The target is kinase-associated lipoprotein B from Bacillaceae.

Target sequence: MDIGDFIVTTKKTGKYIGEITQVFPDHYVFKTLAVLKHPAQGDLHHPNEGDVPFFHERKALAYGEQANIPLKTAKPYSGEIPDYTESLRTAVHGLVEKLEKEDTLYSQKSIAALKNLMKEYGI

Starting minibinder sequence: QPPPLSEAEEYAYDIAEDYIERLEAQGSRRARRQAALLRRLFYRGEYRRLFREARRFARQEGEEIFYYFLQ

A model of the two together, with the target as the first chain:
């Protein structure tokens, strides 16, 4: 894949539509255009655990934010590119809805974190 | 064209990358040198070797967090 190609990729449990901005022998750099899945909340090293020393609020990549990815994580994307803000709102609400079906300490803390993030995002 | 990652491999990469960034943020020369090794393995997709090297280093430093996820 080359500079200017659109991709779907994952980054730290978030899923994004992006555009390749740099090509290296072993990785790409992409810029974020839309959010497909919001990052999981809490501590990635203690998945689905609410009883952790630090329960992190984990932000999605911002519009135009660049990140490095392994070549294998990039999949070609040829669809429409959603509005970033609408995609972010949809991804956050989708994650909240999923968590609301679970009644655990983890899901409760995750929903609280996502509500705080919605205020920070202005959505 | 390389084959797509499985969901398990994608999750493993997310954990590994988070660990690499923790090492990069430390001020010690040992942690930065280890992060550079792991970053190269991460980009090459050599995740089994990446986890083996990360687990070895974490044991030397008394860290169990990465080992916990890689049983």
């Amino acid at each position: 894949m080359d500079i200017g190609d659109f991709i779907v990729t994952t980054k730290k449990t978030g899923k994004y539509i992006g555009e390749i901005t740099q090509v290296f022998p072993d990785h790409y750099v992409f810029k974020t255009l839309a959010v497909l899945k919001h990052p999981a909340q809490g501590d990635l090293h203690h998945p689905n655990e609410g009883d952790v020393p630090f329960f992190h609020e984990r932000k999605a990549l911002a519009y135009g934010e660049q990140a490095n990815i392994p070549l294998k994580t990039a999949k070609p994307y040829s669809g429409e590119i959603p509005d970033y803000t609408e995609s972010l709102r949809t991804a956050v609400h989708g994650l909240v809805e999923k968590l609301e079906k679970e009644d655990t300490l983890y899901s409760q803390k995750s929903i609280a974190a996502l509500k705080n993030l919605m205020k920070e995002y202005g959505i | 064209q390389p084959p797509p990652l499985s969901e398990a491999e994608e999750y493993a990469y997310d954990i590994a990358e988070d660990y690499i960034e923790r090492l990069e943020a430390q001020g010690s020369r040992r942690a930065r040198r280890q992060a550079a090794l792991l970053r190269r393995l991460f980009y090459r997709g050599e995740y089994r070797r990446l986890f083996r090297e990360a687990r070895r280093f974490a044991r030397q430093e008394g860290e169990e967090i990465f080992y916990y996820f890689l049983q």

Every structure and binding outcome here is a computer prediction, and none is measured.

Q: Is the Y19L candidate better than the starting design, worse, or tied?

A: Better, by prediction, so it becomes the parent, the design on which further swaps are made. The starting binder cannot be placed reliably on the target. With a smaller, aliphatic leucine replacing Tyr19 in its first helix, it settles into position. Leu19 only grazes the target's His45, so the gain may owe more to removing a bulky ring than to adding a contact.

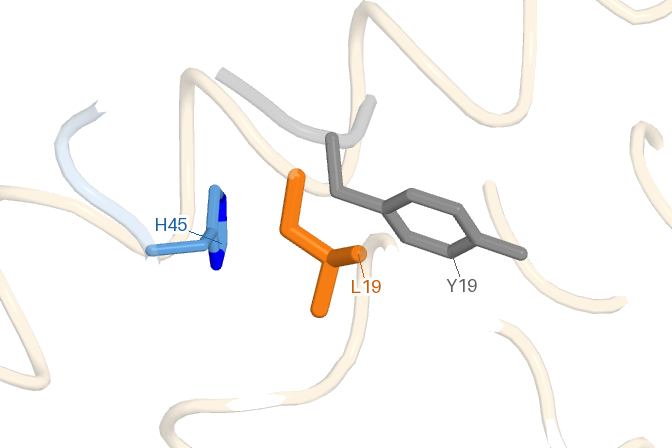
Y19L is shown near target His45, with the old side chain gray, the new one orange and the target's residues blue. Each close-up shows one of several predicted models, with close polar atoms joined by dashes; some don't hold up in repeat predictions, and the text doesn't count them.

Q: Does R22L+Y67N strengthen the binder's hold on the target?

A: No, predicted binding gets weaker. In the parent, Arg22 on the first helix forms a salt bridge with target Asp43 and rests against target His45, while Tyr67 in the binder's tail loop lies against target His46. Leucine cannot supply the charge, asparagine lacks the ring, and the candidate has no dependable placement. Either loss could be responsible.

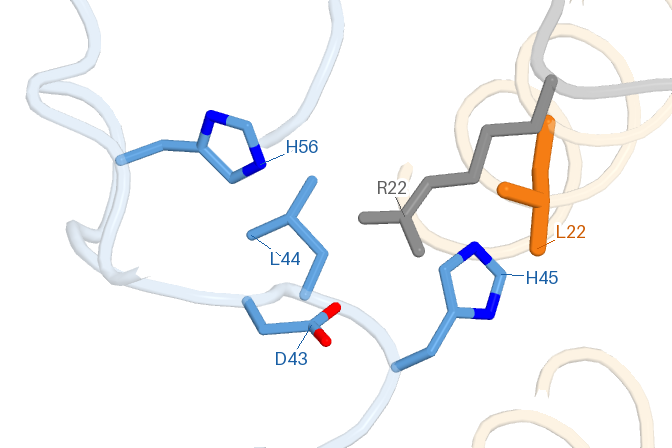
R22L is overlaid on the parent's pose beside target Asp43, Leu44, His45 and His56.

Q: Would you keep the Q1Y+L19F candidate or drop it?

A: Drop it; predicted binding suffers badly, and the binder's position becomes uncertain. Gln1, at the tip of the binder, has no lasting contact to lose. Phenylalanine puts a ring back at position 19, near target His45, which makes it the likelier culprit, though the two swaps are not tested apart.

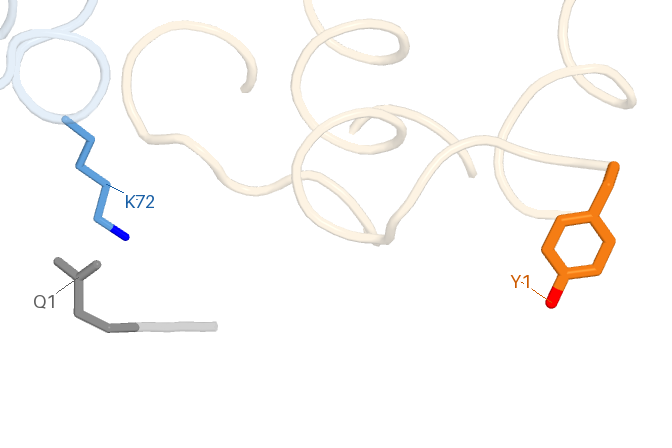
Q1Y is overlaid on the parent's pose near target Lys72.

Q: Better, worse or tie: which describes L19Y+E64R+Y68P?

A: Worse in the model, with no clear bound arrangement. The parent's Tyr68, in the tail, lies against target His45 and Pro47 and shares a backbone hydrogen bond with that histidine. Proline removes the aromatic ring and restricts the backbone. The candidate also restores Tyr19 and reverses the charge of binder Glu64, which brushes target His46, so there are several plausible causes.

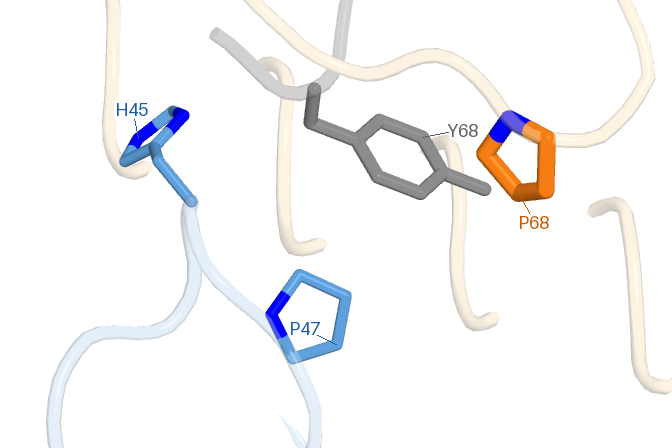
Y68P is overlaid on the parent's pose beside target His45 and Pro47.

Q: Does F42Y+E61A tighten the binder's grip?

A: Yes, it strengthens predicted binding, and both swaps join Y19L in the parent. Position 42 on the second helix sits against target Pro70 with either ring, and tyrosine simply adds a hydroxyl. Position 61 on the third helix makes no consistent contact before or after. The contacts do not explain the gain or show which swap provides it.

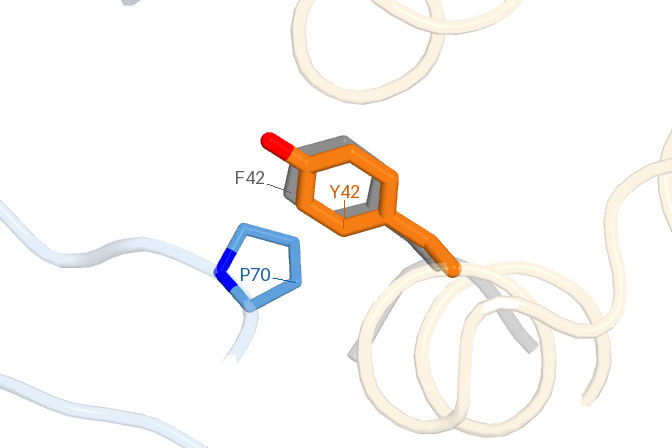
F42Y is shown beside target Pro70.

Q: Should I15M+R44K be kept or dropped?

A: Dropped; computed binding falls sharply, although both swaps look mild. Position 15 on the first helix meets target Leu44 as either isoleucine or methionine, and position 44 on the second helix skims target Lys72 as either arginine or lysine. Binder Glu7 even gains a salt bridge to target Lys37, and binder Tyr68 gains contact with target His45. These contacts leave the loss unexplained.

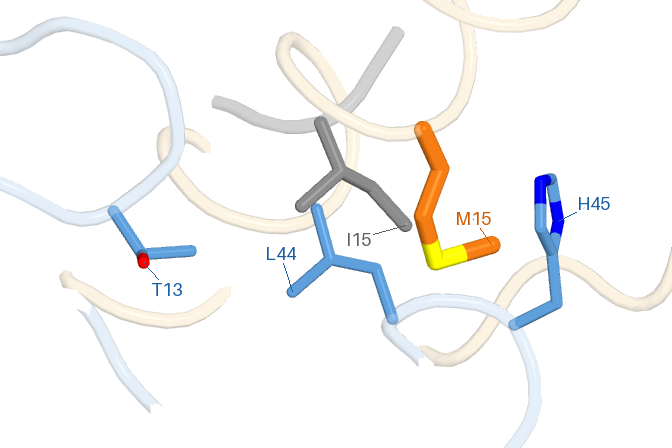
I15M is shown with target Thr13, Leu44 and His45.

Q: How would you tag I15V+R22A+Y47W: better, worse or tie?

A: Worse, as predicted. The binder's smaller Val15 still reaches target Leu44, and position 47 on the third helix makes no stable contact with either ring. Alanine at position 22, however, gives up both the salt bridge to target Asp43 and the packing against target His45. That lost arginine is the most plausible cause.

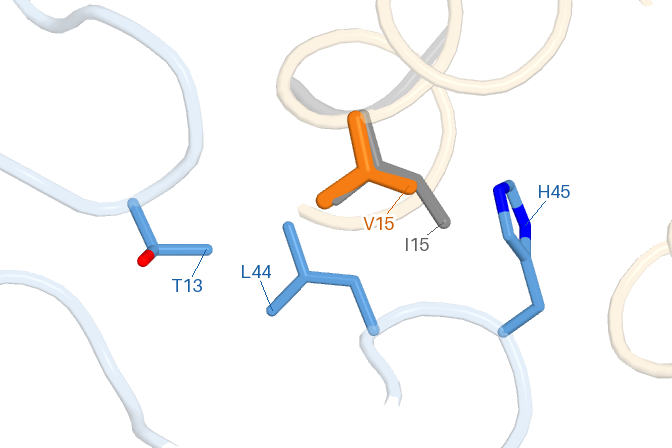
I15V is shown with target Thr13, Leu44 and His45.

Q: Does P2Y+E63I help the binder hold on?

A: No, modelled binding gets much weaker, and the candidate finds no reliable position. Binder Pro2 and Glu63 both lie in loops without regular target contact, so no lost interaction accounts for this. Trading a charged loop residue for a hydrophobic one might disturb the binder's own shape.

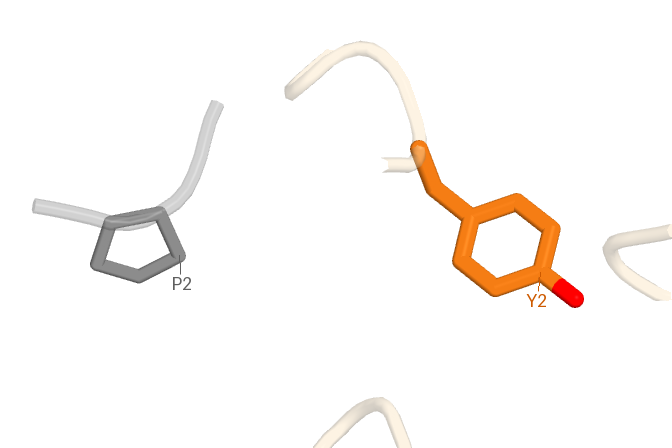
P2Y is overlaid on the parent's pose, with no target residue near enough to draw.

Q: Would you keep L19Y+Y67F or let it go?

A: Let it go; predicted binding suffers. Binder Tyr19 loses leucine's light touch on target His45, and Phe67 does not keep tyrosine's contact with target His46. Elsewhere, binder Ile15 comes off target Leu44 while binder Tyr43 picks up target Asn68. The binder seems to loosen its hold on the target's histidine-bearing loop, through either swap or both.

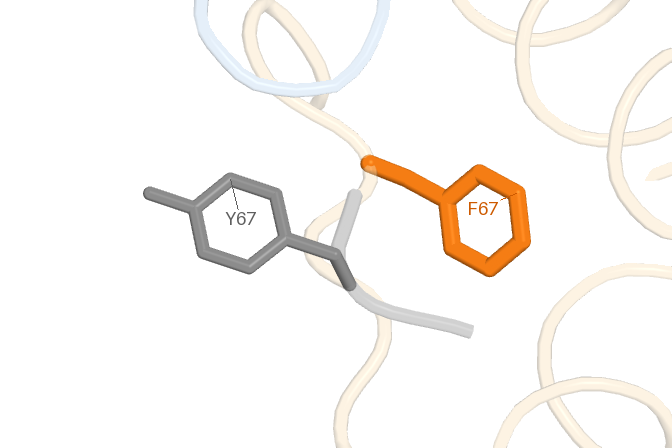
Y67F is shown with the parent overlaid on the candidate's pose and no target residue near enough to draw.

Q: Does Y67F+Y68P come out better, worse or tied?

A: Far worse in the prediction, with no trustworthy placement. In the parent, these neighbouring tail tyrosines cover target His46 and Pro47 respectively. Aromatic faces suit both histidine and proline rings, so removing one tyrosine's hydroxyl and replacing the other with proline probably undoes the tail's fit.

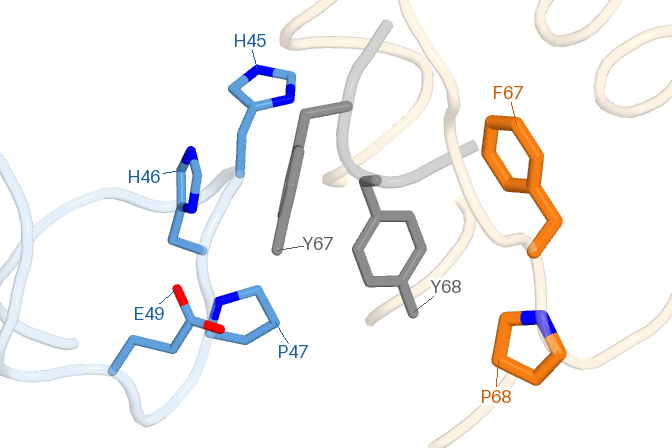
Y67F+Y68P is overlaid on the parent's pose beside target His45, His46, Pro47 and Glu49.

Q: Does E21D+Y43R strengthen the hold on the target?

A: No, binding is predicted to be far weaker, and the bound position is uncertain. The parent's Glu21, on the first helix, forms a salt bridge with target Lys12, and its Tyr43, on the second, nestles against target Asp26, His27 and Pro70. Aspartate keeps the charge but shortens the reach. Arginine might seem a good partner for target Asp26, but it gives up the aromatic ring. Either change could matter.

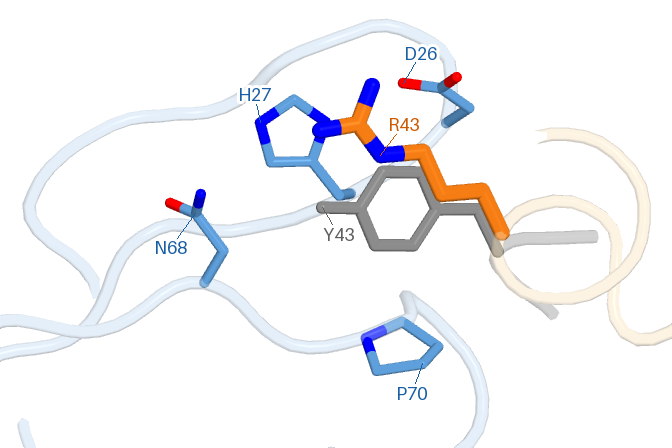
Y43R is shown with target Asp26, His27, Asn68 and Pro70.

Q: Is Y42I+Y43Q one to keep or to drop?

A: One to drop; expected binding suffers greatly, and the candidate has no settled position. Both of these second-helix tyrosines lean on target Pro70 in the parent, with Tyr43 also reaching target Asp26 and His27. Neither isoleucine nor glutamine offers a flat ring, which suggests that this patch favors aromatic partners.

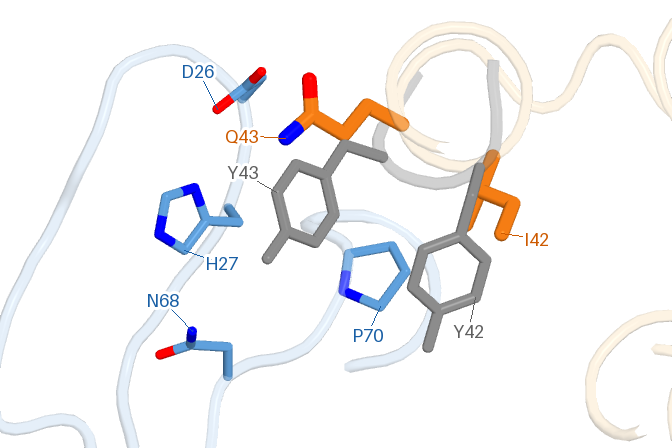
Y42I+Y43Q is overlaid on the parent's pose beside target Asp26, His27, Asn68 and Pro70.

Q: Which tag fits Y13L+I15V+Y47W: better, worse or tie?

A: Far better, by prediction, and all three swaps pass into the parent. On the first helix, Leu13 gives up tyrosine's faint contact with target Pro70 and Thr73. On the third, Trp47 now spreads over target Pro70, Lys72 and Thr73, where Tyr47 had no lasting contact. Binder Val15 meets target His45 as well as Leu44, binder Asp18 gains a salt bridge to target Lys12, and binder Tyr68 settles against target His45.

The earlier I15V+R22A+Y47W candidate shares two of these swaps, yet its tryptophan does not engage. Perhaps shrinking position 13 makes room for the large ring, or keeping Arg22 holds the binder where the ring can reach. No single swap can take the credit.

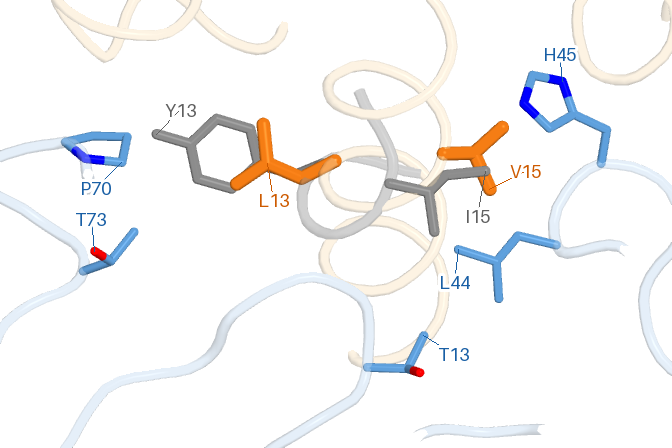
Y13L and I15V are shown with target Thr13, Leu44, His45, Pro70 and Thr73.

Q: Does L19Y alone strengthen this parent's grip?

A: No, predicted binding gets much weaker. Either side chain only brushes target His45, but the effects spread: binder Asp18 loses its salt bridge to target Lys12, and binder Tyr67 leaves target His46. New contacts from binder Tyr43 to target Asn68 and from binder Ile65 to target His45 do not compensate. This isolated swap suggests that a ring at position 19 changes how the binder sits.

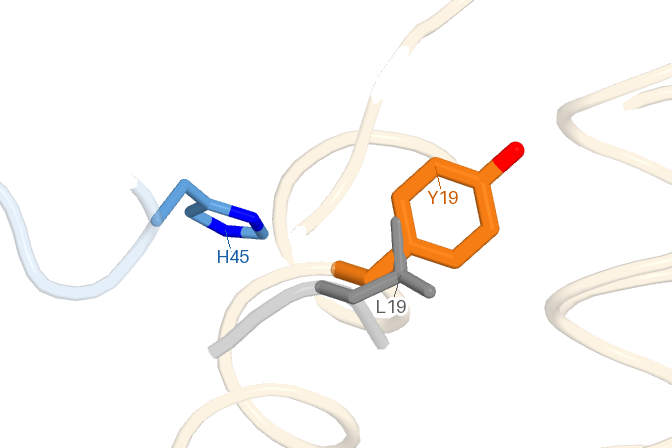
L19Y is shown near target His45.

Q: Would you keep D14G+E63I or drop it?

A: Drop it; modelled binding suffers heavily. Asp14, on the binder's first helix, fits against target Lys12 and Thr13 and hydrogen-bonds to that threonine's backbone. Glycine, which also tends to destabilize helices, only skims those residues and target Leu44. Binder position 63 stays unengaged. The Asp18 salt bridge goes, as do the tail tyrosines' contacts with target His45 and His46. Binder Glu10 gains target Thr10 and Lys15, and binder Tyr43 gains target Asn68, without rescuing the candidate.

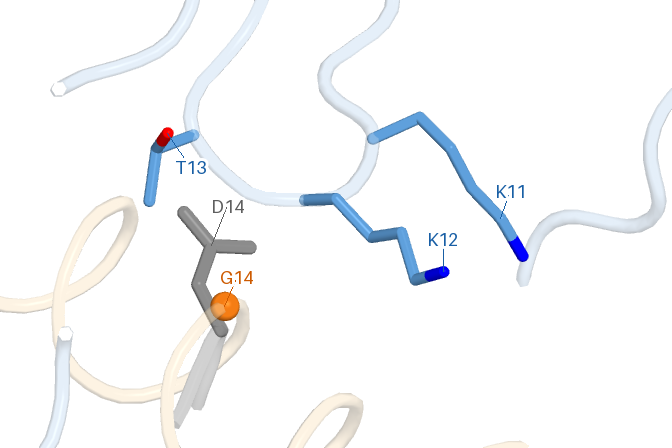
D14G is shown with target Lys11, Lys12 and Thr13.

Q: Is D14G+Y67F+Y68P better, worse or a tie?

A: Worse, as computed. Binder Gly14 again lacks the hydrogen bond to target Thr13, and the Asp18 salt bridge again disappears. The two swapped tail residues let go of target His45, His46 and Pro47. Binder Glu7 and Glu10 form salt bridges with target Lys37 and Lys15 respectively, and Glu10 also meets target Thr10. These gains may soften the loss.

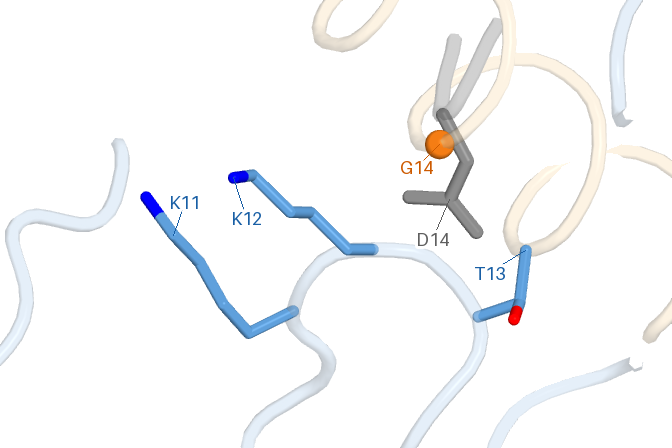
D14G is shown in this candidate beside target Lys11, Lys12 and Thr13.

Q: Does R22F give the binder a firmer hold?

A: No, predicted binding weakens. Phenylalanine keeps neither arginine's salt bridge with target Asp43 nor its contact with target His45, although binder Asp18 and Ile65 now pack against that histidine. This single swap supports what the leucine and alanine candidates suggest: position 22 benefits from a long, positively charged side chain.

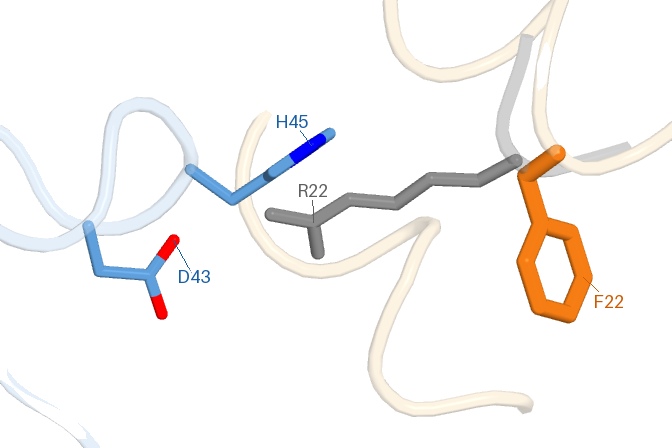
R22F is shown with target Asp43 and His45.

Q: Should L38I+E63I stay or go?

A: It should go; computed binding drops steeply. Neither position 38 on the second helix nor position 63 in the tail holds the target before or after, yet binder Asp18 loses its salt bridge to target Lys12. The effect is presumably indirect, through the binder's own structure. Every candidate carrying E63I fares far worse, but always alongside another swap.

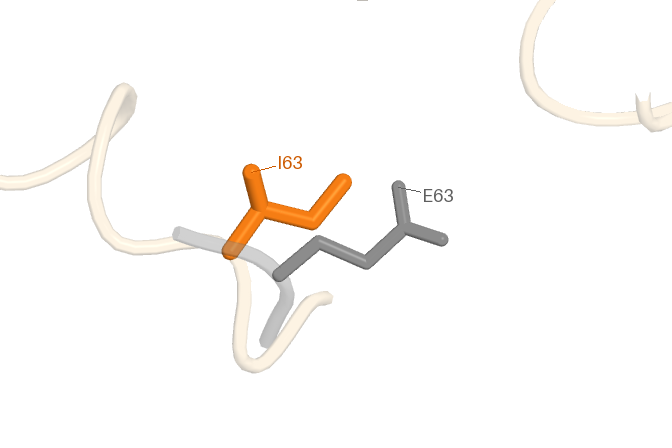
E63I is shown with no target residue near enough to draw.

Q: Which design comes out best overall?

A: The one carrying Y13L+I15V+Y19L+F42Y+Y47W+E61A. It is predicted to bind far better than the starting design, and its interface is modelled with confidence.

Final sequence: QPPPLSEAEEYALDVAEDLIERLEAQGSRRARRQAALLRRLYYRGEWRRLFREARRFARQAGEEIFYYFLQ

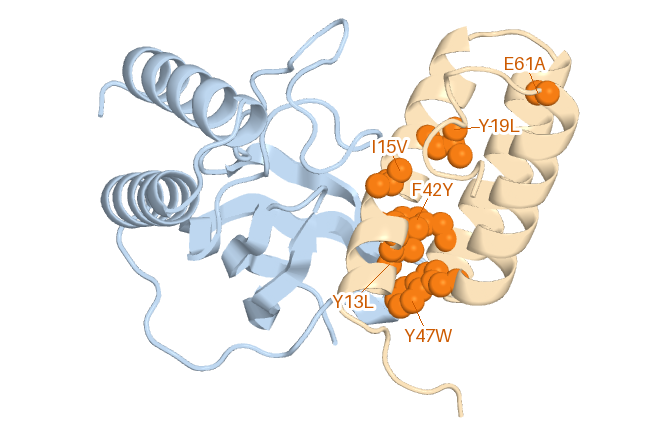
The whole final complex is shown with the target pale blue, the binder pale orange and the side chains that differ from the start as orange spheres.

Q: What does this target want from a binder?

A: The predictions favor a first helix that matches the target's charges. Binder Glu17 pairs with target Lys11, binder Asp18 and Glu21 with target Lys12, and binder Arg22 with target Asp43. The binder's Asp14 and Tyr11 hydrogen-bond to the target backbone at Thr13 and Leu44 respectively, while its compact, hydrophobic Val15 fits against target Leu44 and His45.

They also favor two aromatic patches. Binder Tyr42, Tyr43 and Trp47 gather around target Pro70, in a design with leucine at position 13. In the tail, binder Tyr67 and Tyr68 cover target His45, His46 and Pro47, with binder Glu64 hydrogen-bonding to His46.

The clearest things to avoid, each predicted from a single swap, are tyrosine in place of Leu19 and phenylalanine in place of Arg22. Combined swaps also caution against stripping either aromatic patch, and against glycine at binder position 14, methionine at 15 or isoleucine at 63. As position 19 shows, a residue with very little target contact can still matter greatly to predicted binding.